Redesigning a minibinder for a bacterial CoA-binding domain protein

The target is a bacterial CoA-binding domain-containing protein, or possibly one domain of it, with this sequence: MPATPQGQFIDDIAGLRRVLQQTRSIAVVGLSANWNRPSYFAAKYMQTRGYRIIPVNPAYEEVLGEKCYPSLRAIPEPVDMVDVFRRPEEVPAIVDDAIAIGARTLWLQLGVIHPEAAAKAQAGGLDVVMDRCVKIEFARLFGGLNWVGVNTGVISAKRAGRSLPRPGA

The site is built mostly from helices and loops, and mixes hydrophobic side chains with charged ones, many of them arginines.

The starting binder is a helical miniprotein of 85 residues: MTYKEELNNSFKDFLKKLEFDTSSKTYKENVKDVKEFLKEMEKKYGNKQAVHMQFADMFEEYVENGEKEKADILADWYYDIKKSQ

Computed backbone of the complex, before any changes:
Amino acid sequence: MPATPQGQFIDDIAGLRRVLQQTRSIAVVGLSANWNRPSYFAAKYMQTRGYRIIPVNPAYEEVLGEKCYPSLRAIPEPVDMVDVFRRPEEVPAIVDDAIAIGARTLWLQLGVIHPEAAAKAQAGGLDVVMDRCVKIEFARLFGGLNWVGVNTGVISAKRAGRSLPRPGA
Amino acid sequence: MTYKEELNNSFKDFLKKLEFDTSSKTYKENVKDVKEFLKEMEKKYGNKQAVHMQFADMFEEYVENGEKEKADILADWYYDIKKSQ
């Protein structure tokens, strides 16, 4: 068993469930405002499932109706997951920032592979998921549930179940 | 037609040719075919992330259409391709 401060590399169903159940906020690094890009589709999907999406991309002021920050360090609130849509060579700097802001999980999206940076994130206390799509894993594991259902709270989305329930509603 | 629409149509055309069957023979052949298809799409579009993300969109479509068994099989194929074991 690793020392308590070191994060885990997550590659199993139980770990993926735990990560997604523990997460409330997701800072999406490299989130494009272009609606036909993968980062937009994945972030929008998670948003519709009740996760708080925090866009991070210096190119934009707003994405998905949320204020977009130029960097992780500029975010004025706690971040549970850092979800990365960037080239692998950019990952080391993002890991440094994710550790600095005290994130719980680093999620490297499909094709974003950097084992050395992943190990550094683990040493900094973050759980790491690598080369996986957050949308695919959520859909596979929870089959259409929203965030409230995922966390085993009362599934009591208001009458207007089309709107996203807020955590703890 | 946007590249996103072309990619979606290509995936739909490819997937409807496959038999969603869990027998060990059919399953292994389908994993091979899906792997080759993904490589072909990566070459055609030059964007590995977009191609693999389209797989997620197909999965979501099966889930939304109530085709949960097909969705599970699709995810299993992708999982075996990604070597996450």
């Amino acid at each position: 068993m690793p020392a308590t401060p070191q994060g885990q590399f997550i590659d199993d169903i139980a770990g993926l469930r735990r990560v997604l159940q523990q997460t409330r906020s997701i800072a999406v690094v490299g989130l494009s405002a272009n609606w036909n890009r993968p980062s937009y589709f994945a972030a929008k999907y998670m948003q519709t499932r009740g996760y708080r999406i925090i866009p991070v991309n210096p190119a934009y002021e707003e994405v998905l109706g949320e204020k977009c920050y130029p960097s992780l360090r500029a975010i004025p609130e706690p971040v549970d997951m850092v979800d990365v849509f960037r080239r692998p060579e950019e990952v080391p700097a993002i890991v440094d920032d994710a550790i600095a802001i005290g994130a719980r999980t680093l999620w490297l999206q499909l094709g974003v592979i950097h084992p050395e940076a992943a190990a550094k994130a683990q040493a900094g206390g973050l759980d790491v998921v690598m080369d996986r799509c957050v949308k695919i894993e959520f859909a596979r594991l929870f089959g259409g549930l929203n965030w409230v259902g995922v966390n085993t709270g009362v599934i009591s989305a208001k009458r207007a179940g089309r709107s996203l329930p807020r955590p703890g509603a | 037609m946007t590249y996103k629409e072309e990619l979606n149509n290509s995936f739909k055309d490819f997937l409807k040719k496959l038999e969603f069957d869990t027998s060990s023979k059919t399953y292994k052949e389908n994993v091979k075919d899906v792997k080759e298809f993904l490589k072909e799409m990566e070459k055609k579009y030059g964007n590995k992330q977009a191609v693999h993300m389209q797989f997620a969109d197909m999965f979501e479509e099966y889930v939304e259409n109530g085709e949960k068994e097909k969705a599970d099989i699709l995810a299993d194929w992708y999982y075996d391709i990604k070597k996450s074991q």

Nothing here has been measured; every structure and every effect on binding is a prediction. Each variant is made from the working design, meaning the best so far, and is compared with it.

Is the binder predicted to attach better after D57S? No, it attaches less well in the model. Serine removes a negative charge from the binder's third helix and shortens the side chain. Neither the start nor this variant can be placed reliably on the target, so the loss cannot be traced to a contact. The start remains the working design.

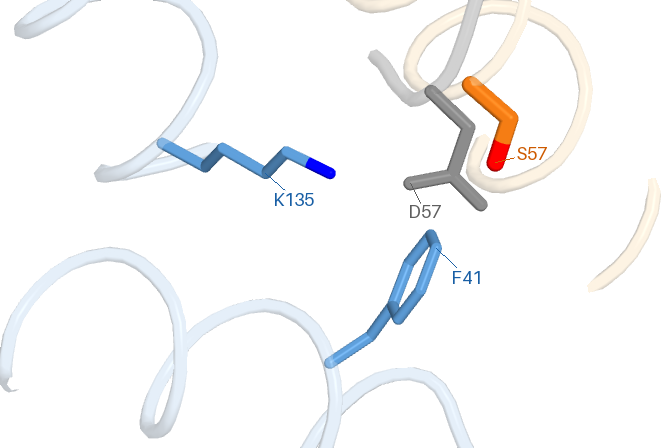
D57S beside target Phe41 and Lys135, with the old side chain in gray, the new one in orange and target residues in blue. Throughout, dashed lines are the polar contacts of just the one model drawn; a bond that most other predictions lack is treated as absent in the text.

Would M53L+A75G+S84G tighten or loosen the grip on the target? Loosen it, by prediction. Branched leucine replaces flexible methionine in the third helix, and two glycines enter the fourth. Glycine tends to destabilize helices, which may contribute, but the binding geometry is uncertain and the changes cannot be separated.

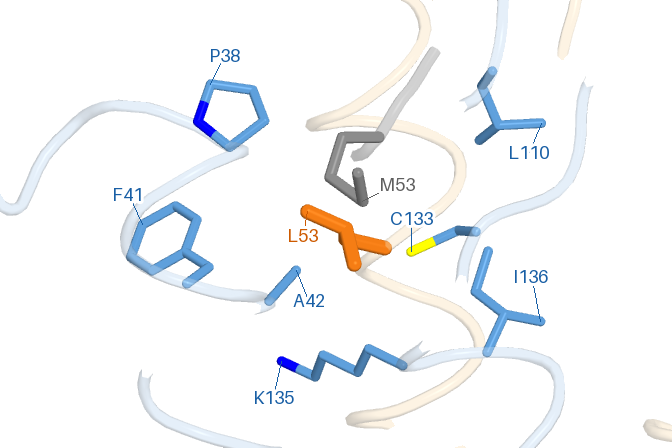
M53L among target Pro38, Phe41, Ala42, Leu110, Cys133, Lys135 and Ile136.

How does K4P change binding? It erodes predicted binding. Proline removes a positive charge and restricts the backbone near the start of the first helix. Either could matter, and there is no trustworthy placement on the target to decide between them.

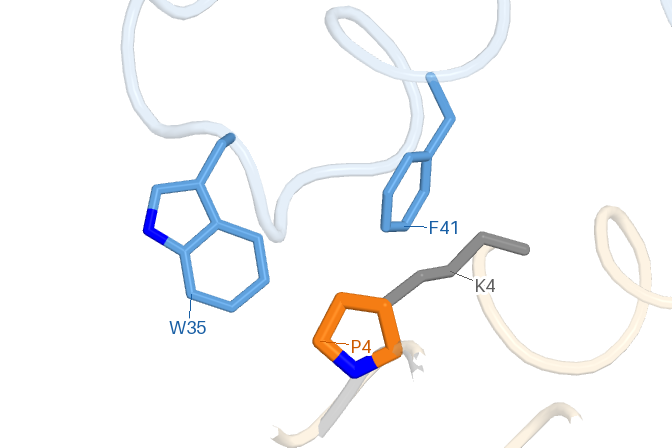
K4P with target Trp35 and Phe41, the old binder overlaid on the new pose.

What happens to binding if we go with H52Y+F59Y? It is expected to get weaker. Both third-helix positions become tyrosine, enlarging the ring at 52 and adding a hydroxyl at 59. Where these rings meet the target is unresolved, so contacts offer no explanation.

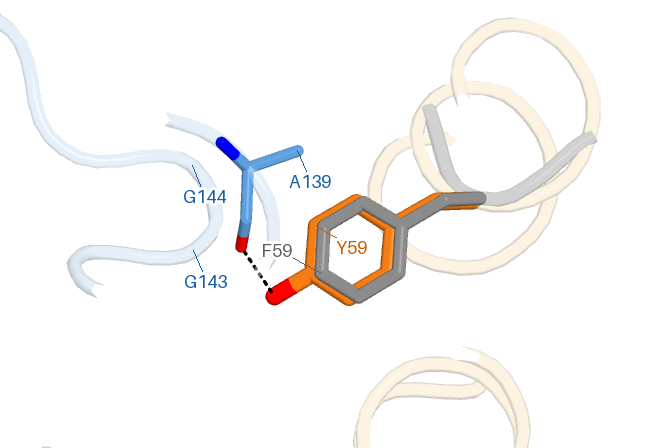
F59Y with target Ala139, Gly143 and Gly144, the old binder overlaid on the new pose.

Does the binder attach better after Y3W+E60R? No, it is predicted to attach less well. The first helix gains a larger aromatic group, and a negative charge on the third turns positive. An arginine-rich site might repel another arginine, though that is conjecture while the binder's position stays unsettled.

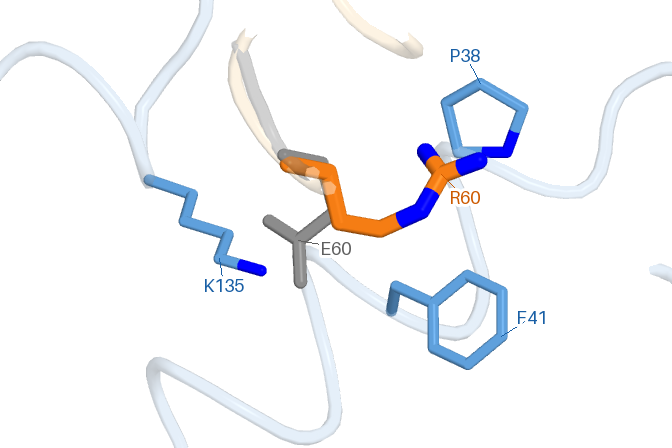
E60R with target Pro38, Phe41 and Lys135, the old binder overlaid on the new pose.

Would A56Y+F59D+Y78S make the grip tighter or looser? Looser, in the model. The third helix gains bulk at 56 and trades a hydrophobic ring for a charge at 59, while the fourth loses a ring at 78. Such reshaping could disturb packing, but no dependable contacts show it.

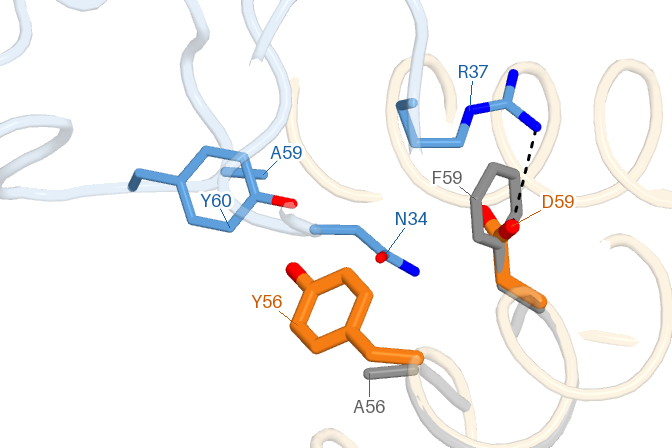
A56Y+F59D with target Asn34, Arg37, Ala59 and Tyr60, the old binder overlaid on the new pose.

How does K4W+F59V affect binding? It leaves predicted binding about as it is. Unlike the start, this variant can be placed on the target: binder Val59, in the third helix, rests against target Ala139 and Arg140, while binder Trp4, in the first, finds no lasting partner. A clearer position brings no clear gain, and the start is retained.

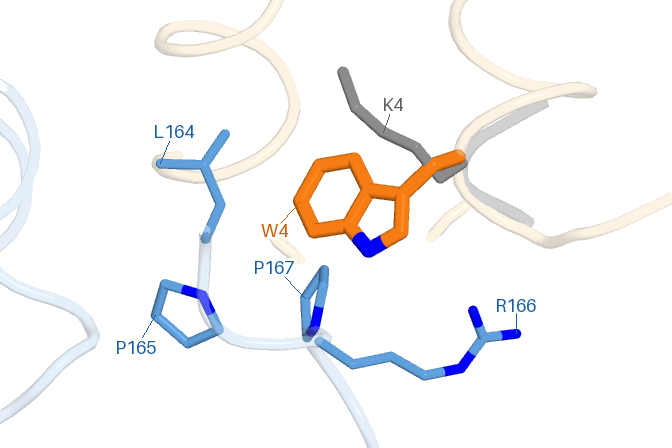
K4W with target Leu164, Pro165, Arg166 and Pro167, the old binder overlaid on the new pose.

What becomes of binding with E60H? Computed binding gets weaker. A flexible acid in the third helix becomes a mostly neutral ring. Together with the variant containing E60R, this suggests that glutamate is useful here, although the geometry is too uncertain to name its partner.

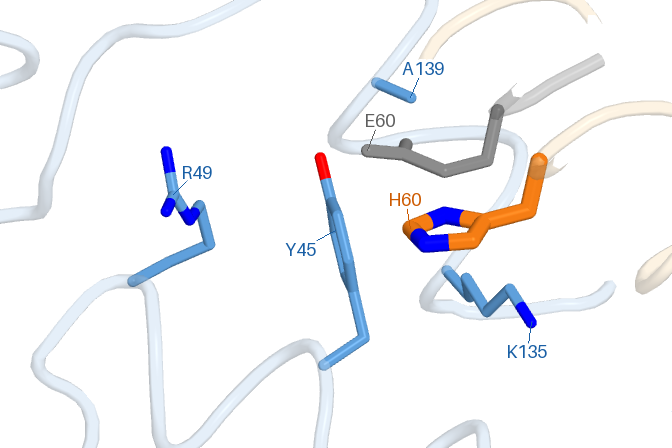
E60H beside target Tyr45, Arg49, Lys135 and Ala139.

Could you say whether Q49H+H52K helps the binder attach? No, predicted attachment is poorer. The third helix exchanges an amide for a ring at 49, and a ring for a long, positive side chain at 52. With no reliable arrangement before or after, the cause stays open.

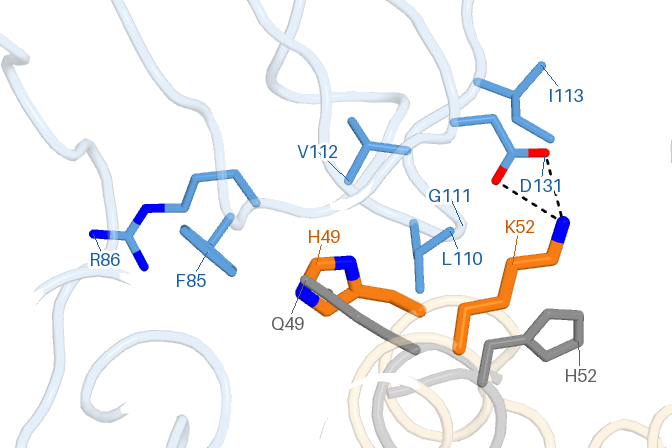
Q49H+H52K near target Phe85, Arg86, Leu110, Ile113 and Asp131.

Would A75Q+S84E tighten or loosen the grip? Neither, the prediction suggests. The fourth helix takes on a neutral amide at 75 and an acid at 84. Both seem tolerated together, but the binder still lacks a well-defined seat, and the start remains the working design.

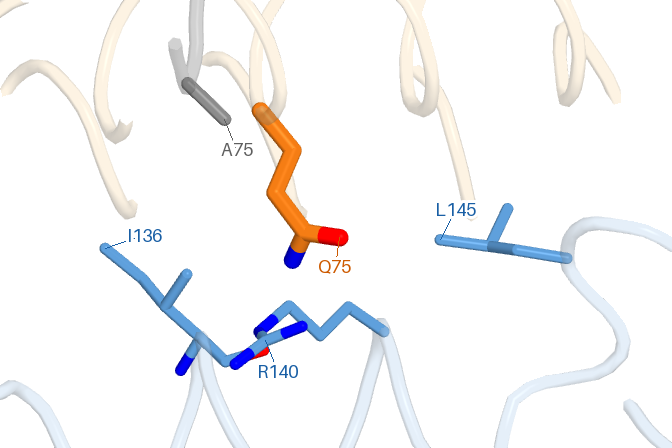
A75Q beside target Ile136, Arg140 and Leu145.

Briefly, how does A50M+A75D change binding? It boosts predicted binding greatly, and this variant becomes the working design. The previously ill-defined complex now has a definite arrangement. Binder Met50, in the third helix, lies against target Pro38 and Phe41, and binder Asp75, in the fourth, forms a salt bridge with target Arg140. Methionine can mould itself to nonpolar rings, and aspartate complements arginine's charge. Both are plausible contributors, but they arrive together, so neither can claim the gain alone.

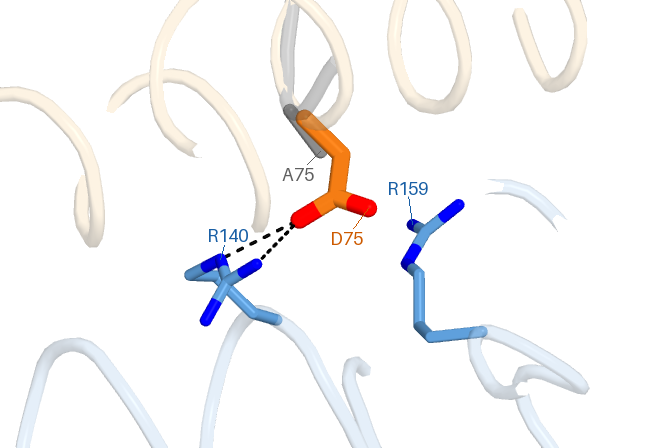
A75D with target Arg140 and Arg159, the old binder overlaid on the new pose.

What happens if we go with T22Y+D76F+K83P? Predicted binding weakens. In a binder loop, Tyr22 grazes target Leu164, where threonine had no stable contact. In the fourth helix, binder Phe76 loses aspartate's faint contact with target Ser163 and Leu164, and binder Pro83 gains a backbone hydrogen bond to target Arg132.

The binder also shifts. Its Asn47, Met53 and Lys82 gain packing against target Pro38, Ile136 and Asp131, respectively. However, its Phe59 and Asp75 stop packing against target Arg140, and its Glu60 loses a hydrogen bond to the backbone of target Gly144. These losses may outweigh the gains, and the changes are dropped.

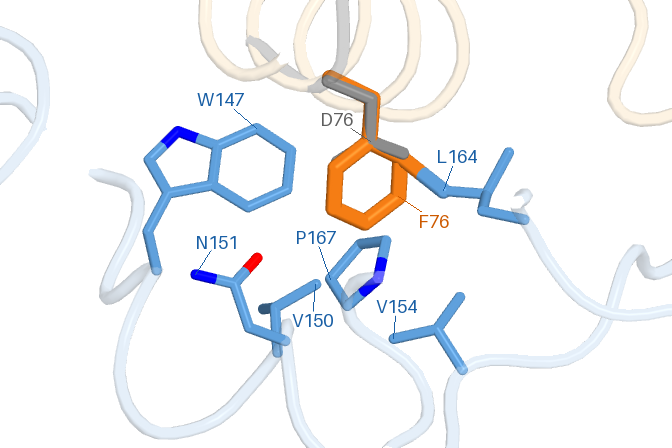
D76F with target Trp147, Val150, Asn151, Val154, Leu164 and Pro167, the old binder overlaid on the new pose.

Does the binder attach better after T22D+Q49Y? No, it is predicted to attach far less well, and it can no longer be placed with confidence. Binder Thr22, in its loop, had no regular partner, whereas binder Gln49, in the third helix, nestled among target Pro38, Phe85 and Leu110. A rigid tyrosine may be too large for that space. This makes Q49Y the likelier cause, though it is not tested alone.

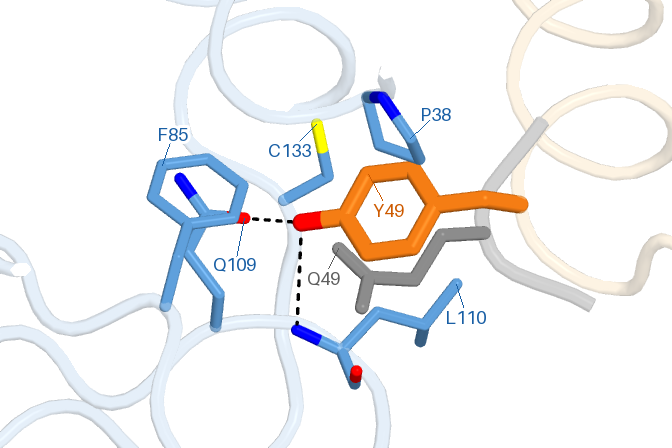
Q49Y among target Pro38, Phe85, Gln109, Leu110 and Cys133.

Would S23W tighten or loosen the hold? Loosen it, according to the model. Neither serine nor tryptophan at this loop position keeps in touch with the target, so the large ring adds no lasting interface of its own. Binder Glu60 gains packing against target Gly144, which does not explain the decline.

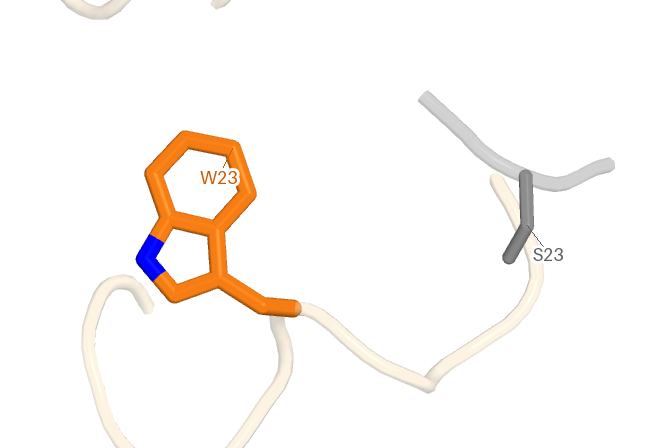
S23W, the old binder overlaid on the new pose, with no target residue near enough to draw.

How does Y27F+M50A+D76S alter binding? It leaves computed binding roughly as is, so the working design stands. Binder position 27, in the second helix, stays out of the interface. Binder Ala50 only brushes target Pro38, giving up methionine's packing, while binder Ser76 settles against target Thr152 instead of skimming Ser163 and Leu164. As the binder shifts, its Tyr3 packs against target Asn36 and hydrogen-bonds to that residue's backbone, and its Glu60 loses the bond to target Gly144. Met50 thus looks dispensable here, which hints that Asp75 mattered more in the earlier pair, although the new contacts could be compensating.

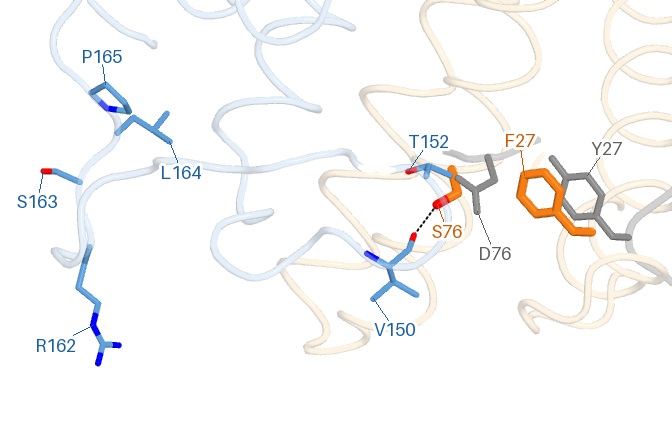
D76S+Y27F with target Val150, Thr152, Arg162, Ser163, Leu164 and Pro165.

What happens to binding with H52W? It improves greatly in the prediction, and the change joins the working design. Both histidine and tryptophan at this third-helix position lie against target Leu110, but the broader, more hydrophobic indole probably covers it better. Elsewhere, binder Asp76 gains a salt bridge with target Arg162, binder Tyr78 gains a hydrogen bond to target Glu137, and binder Met53 leaves target Ala42.

This single change earns the credit, perhaps partly through those adjustments. Tyrosine and lysine at 52 appeared in poorer variants, but with other changes and on the starting design, so they are not clean comparisons.

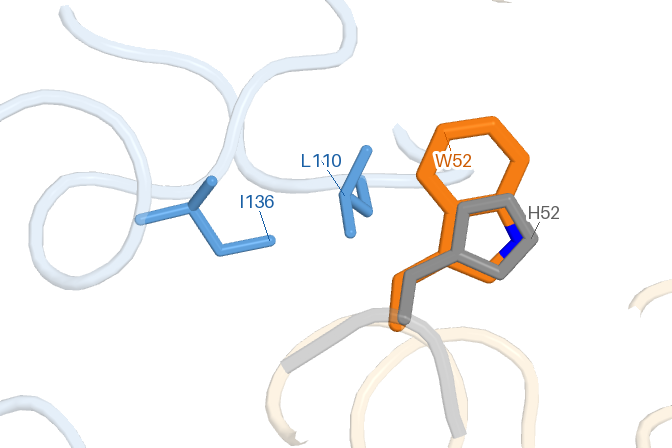
H52W beside target Leu110 and Ile136.

Is attachment better after Y3M+T22A? No, it is predicted to be about as before. Binder Tyr3, in the first helix, and Thr22, in a loop, made only glancing contact with target Asn36 and Pro167, respectively. Their replacements keep no consistent contact, and the binder shifts. Those light touches appear to be worth little, and the working design is unchanged.

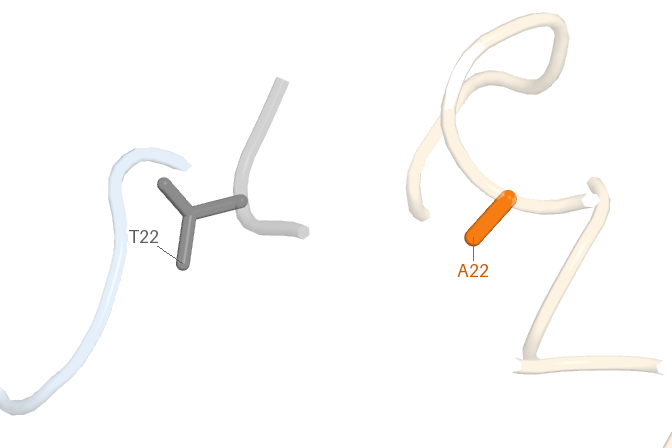
T22A, the old binder overlaid on the new pose, with no target residue near enough to draw.

Would Y3M+K82M+Q85R tighten or loosen the grip? Tighten it, by prediction, and all three changes are kept. Binder Met3 again gives up the slight contact with target Asn36. In the fourth helix, binder Lys82 had a salt bridge with target Asp131 and a hydrogen bond to its backbone; Met82 instead leans on target Arg132. At the binder's tail, Arg85 takes over both interactions and packs against target Asp131, which glutamine scarcely reached.

Handing the charge pairing to arginine seems to free position 82 for packing, despite placing a positive charge near target Arg132. Y3M already appeared in a neutral variant, which points toward the other two changes without isolating either.

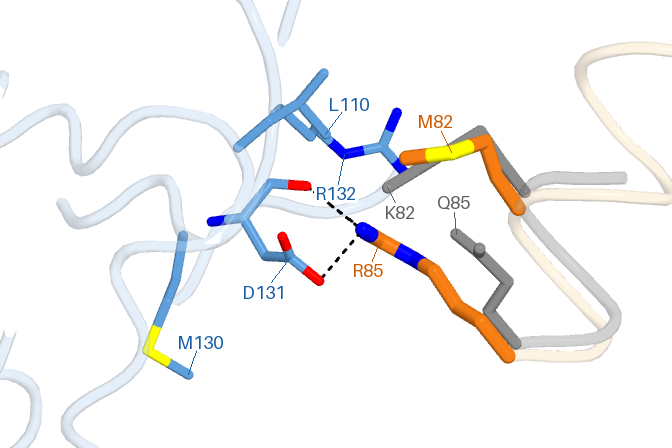
Q85R+K82M with target Leu110, Met130, Asp131 and Arg132.

The best design overall carries Y3M+A50M+H52W+A75D+K82M+Q85R, has a confidently modelled interface and is predicted to bind far better than the start: MTMKEELNNSFKDFLKKLEFDTSSKTYKENVKDVKEFLKEMEKKYGNKQMVWMQFADMFEEYVENGEKEKADILDDWYYDIMKSR

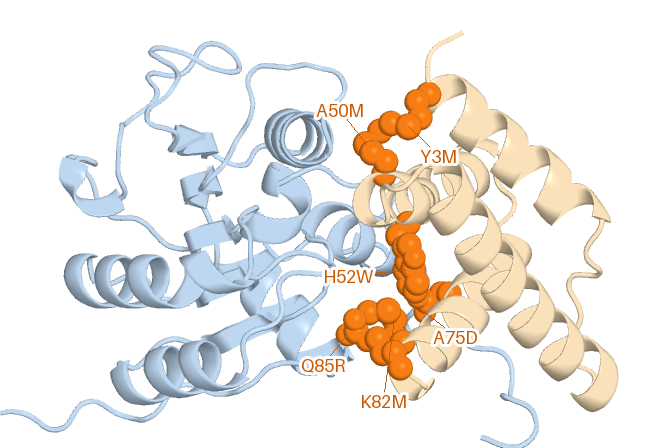
The whole final complex, with the target in pale blue, the binder in pale orange and side chains that differ from the start as orange spheres.

The predictions favor a binder whose third helix covers the target's nonpolar surface. The best-supported choice is tryptophan at binder position 52, against target Leu110. Nearby, binder Gln49 fits among target Pro38, Phe85 and Leu110 and hydrogen-bonds to the leucine's backbone. Binder Met50 and Met53 cover target Pro38 and Phe41, though Met50 may be replaceable. Small Ala56 of the binder meets target Lys135 and Ile136, and a hydrophobic side chain at 59 meets target Ala139 and Arg140.

Around this packing, the predictions favor complementary polar groups: binder Asp57 with target Lys135, binder Glu60 with target Tyr45 and the Gly144 backbone, binder Asp75 with target Arg140, and binder Tyr78 with target Glu137. Binder Asp76 and Tyr79 meet target Arg166, while methionine at 82 and arginine at 85 suit target Arg132 and Asp131. Most of these preferences rest on modelled contacts rather than isolated changes.

The predictions disfavor serine at binder position 57, histidine at 60, proline at 4 and tryptophan at 23. Less certainly, because the evidence comes from combined changes, they argue against rings at 49, a charge at 59, and glycine or proline in the fourth helix.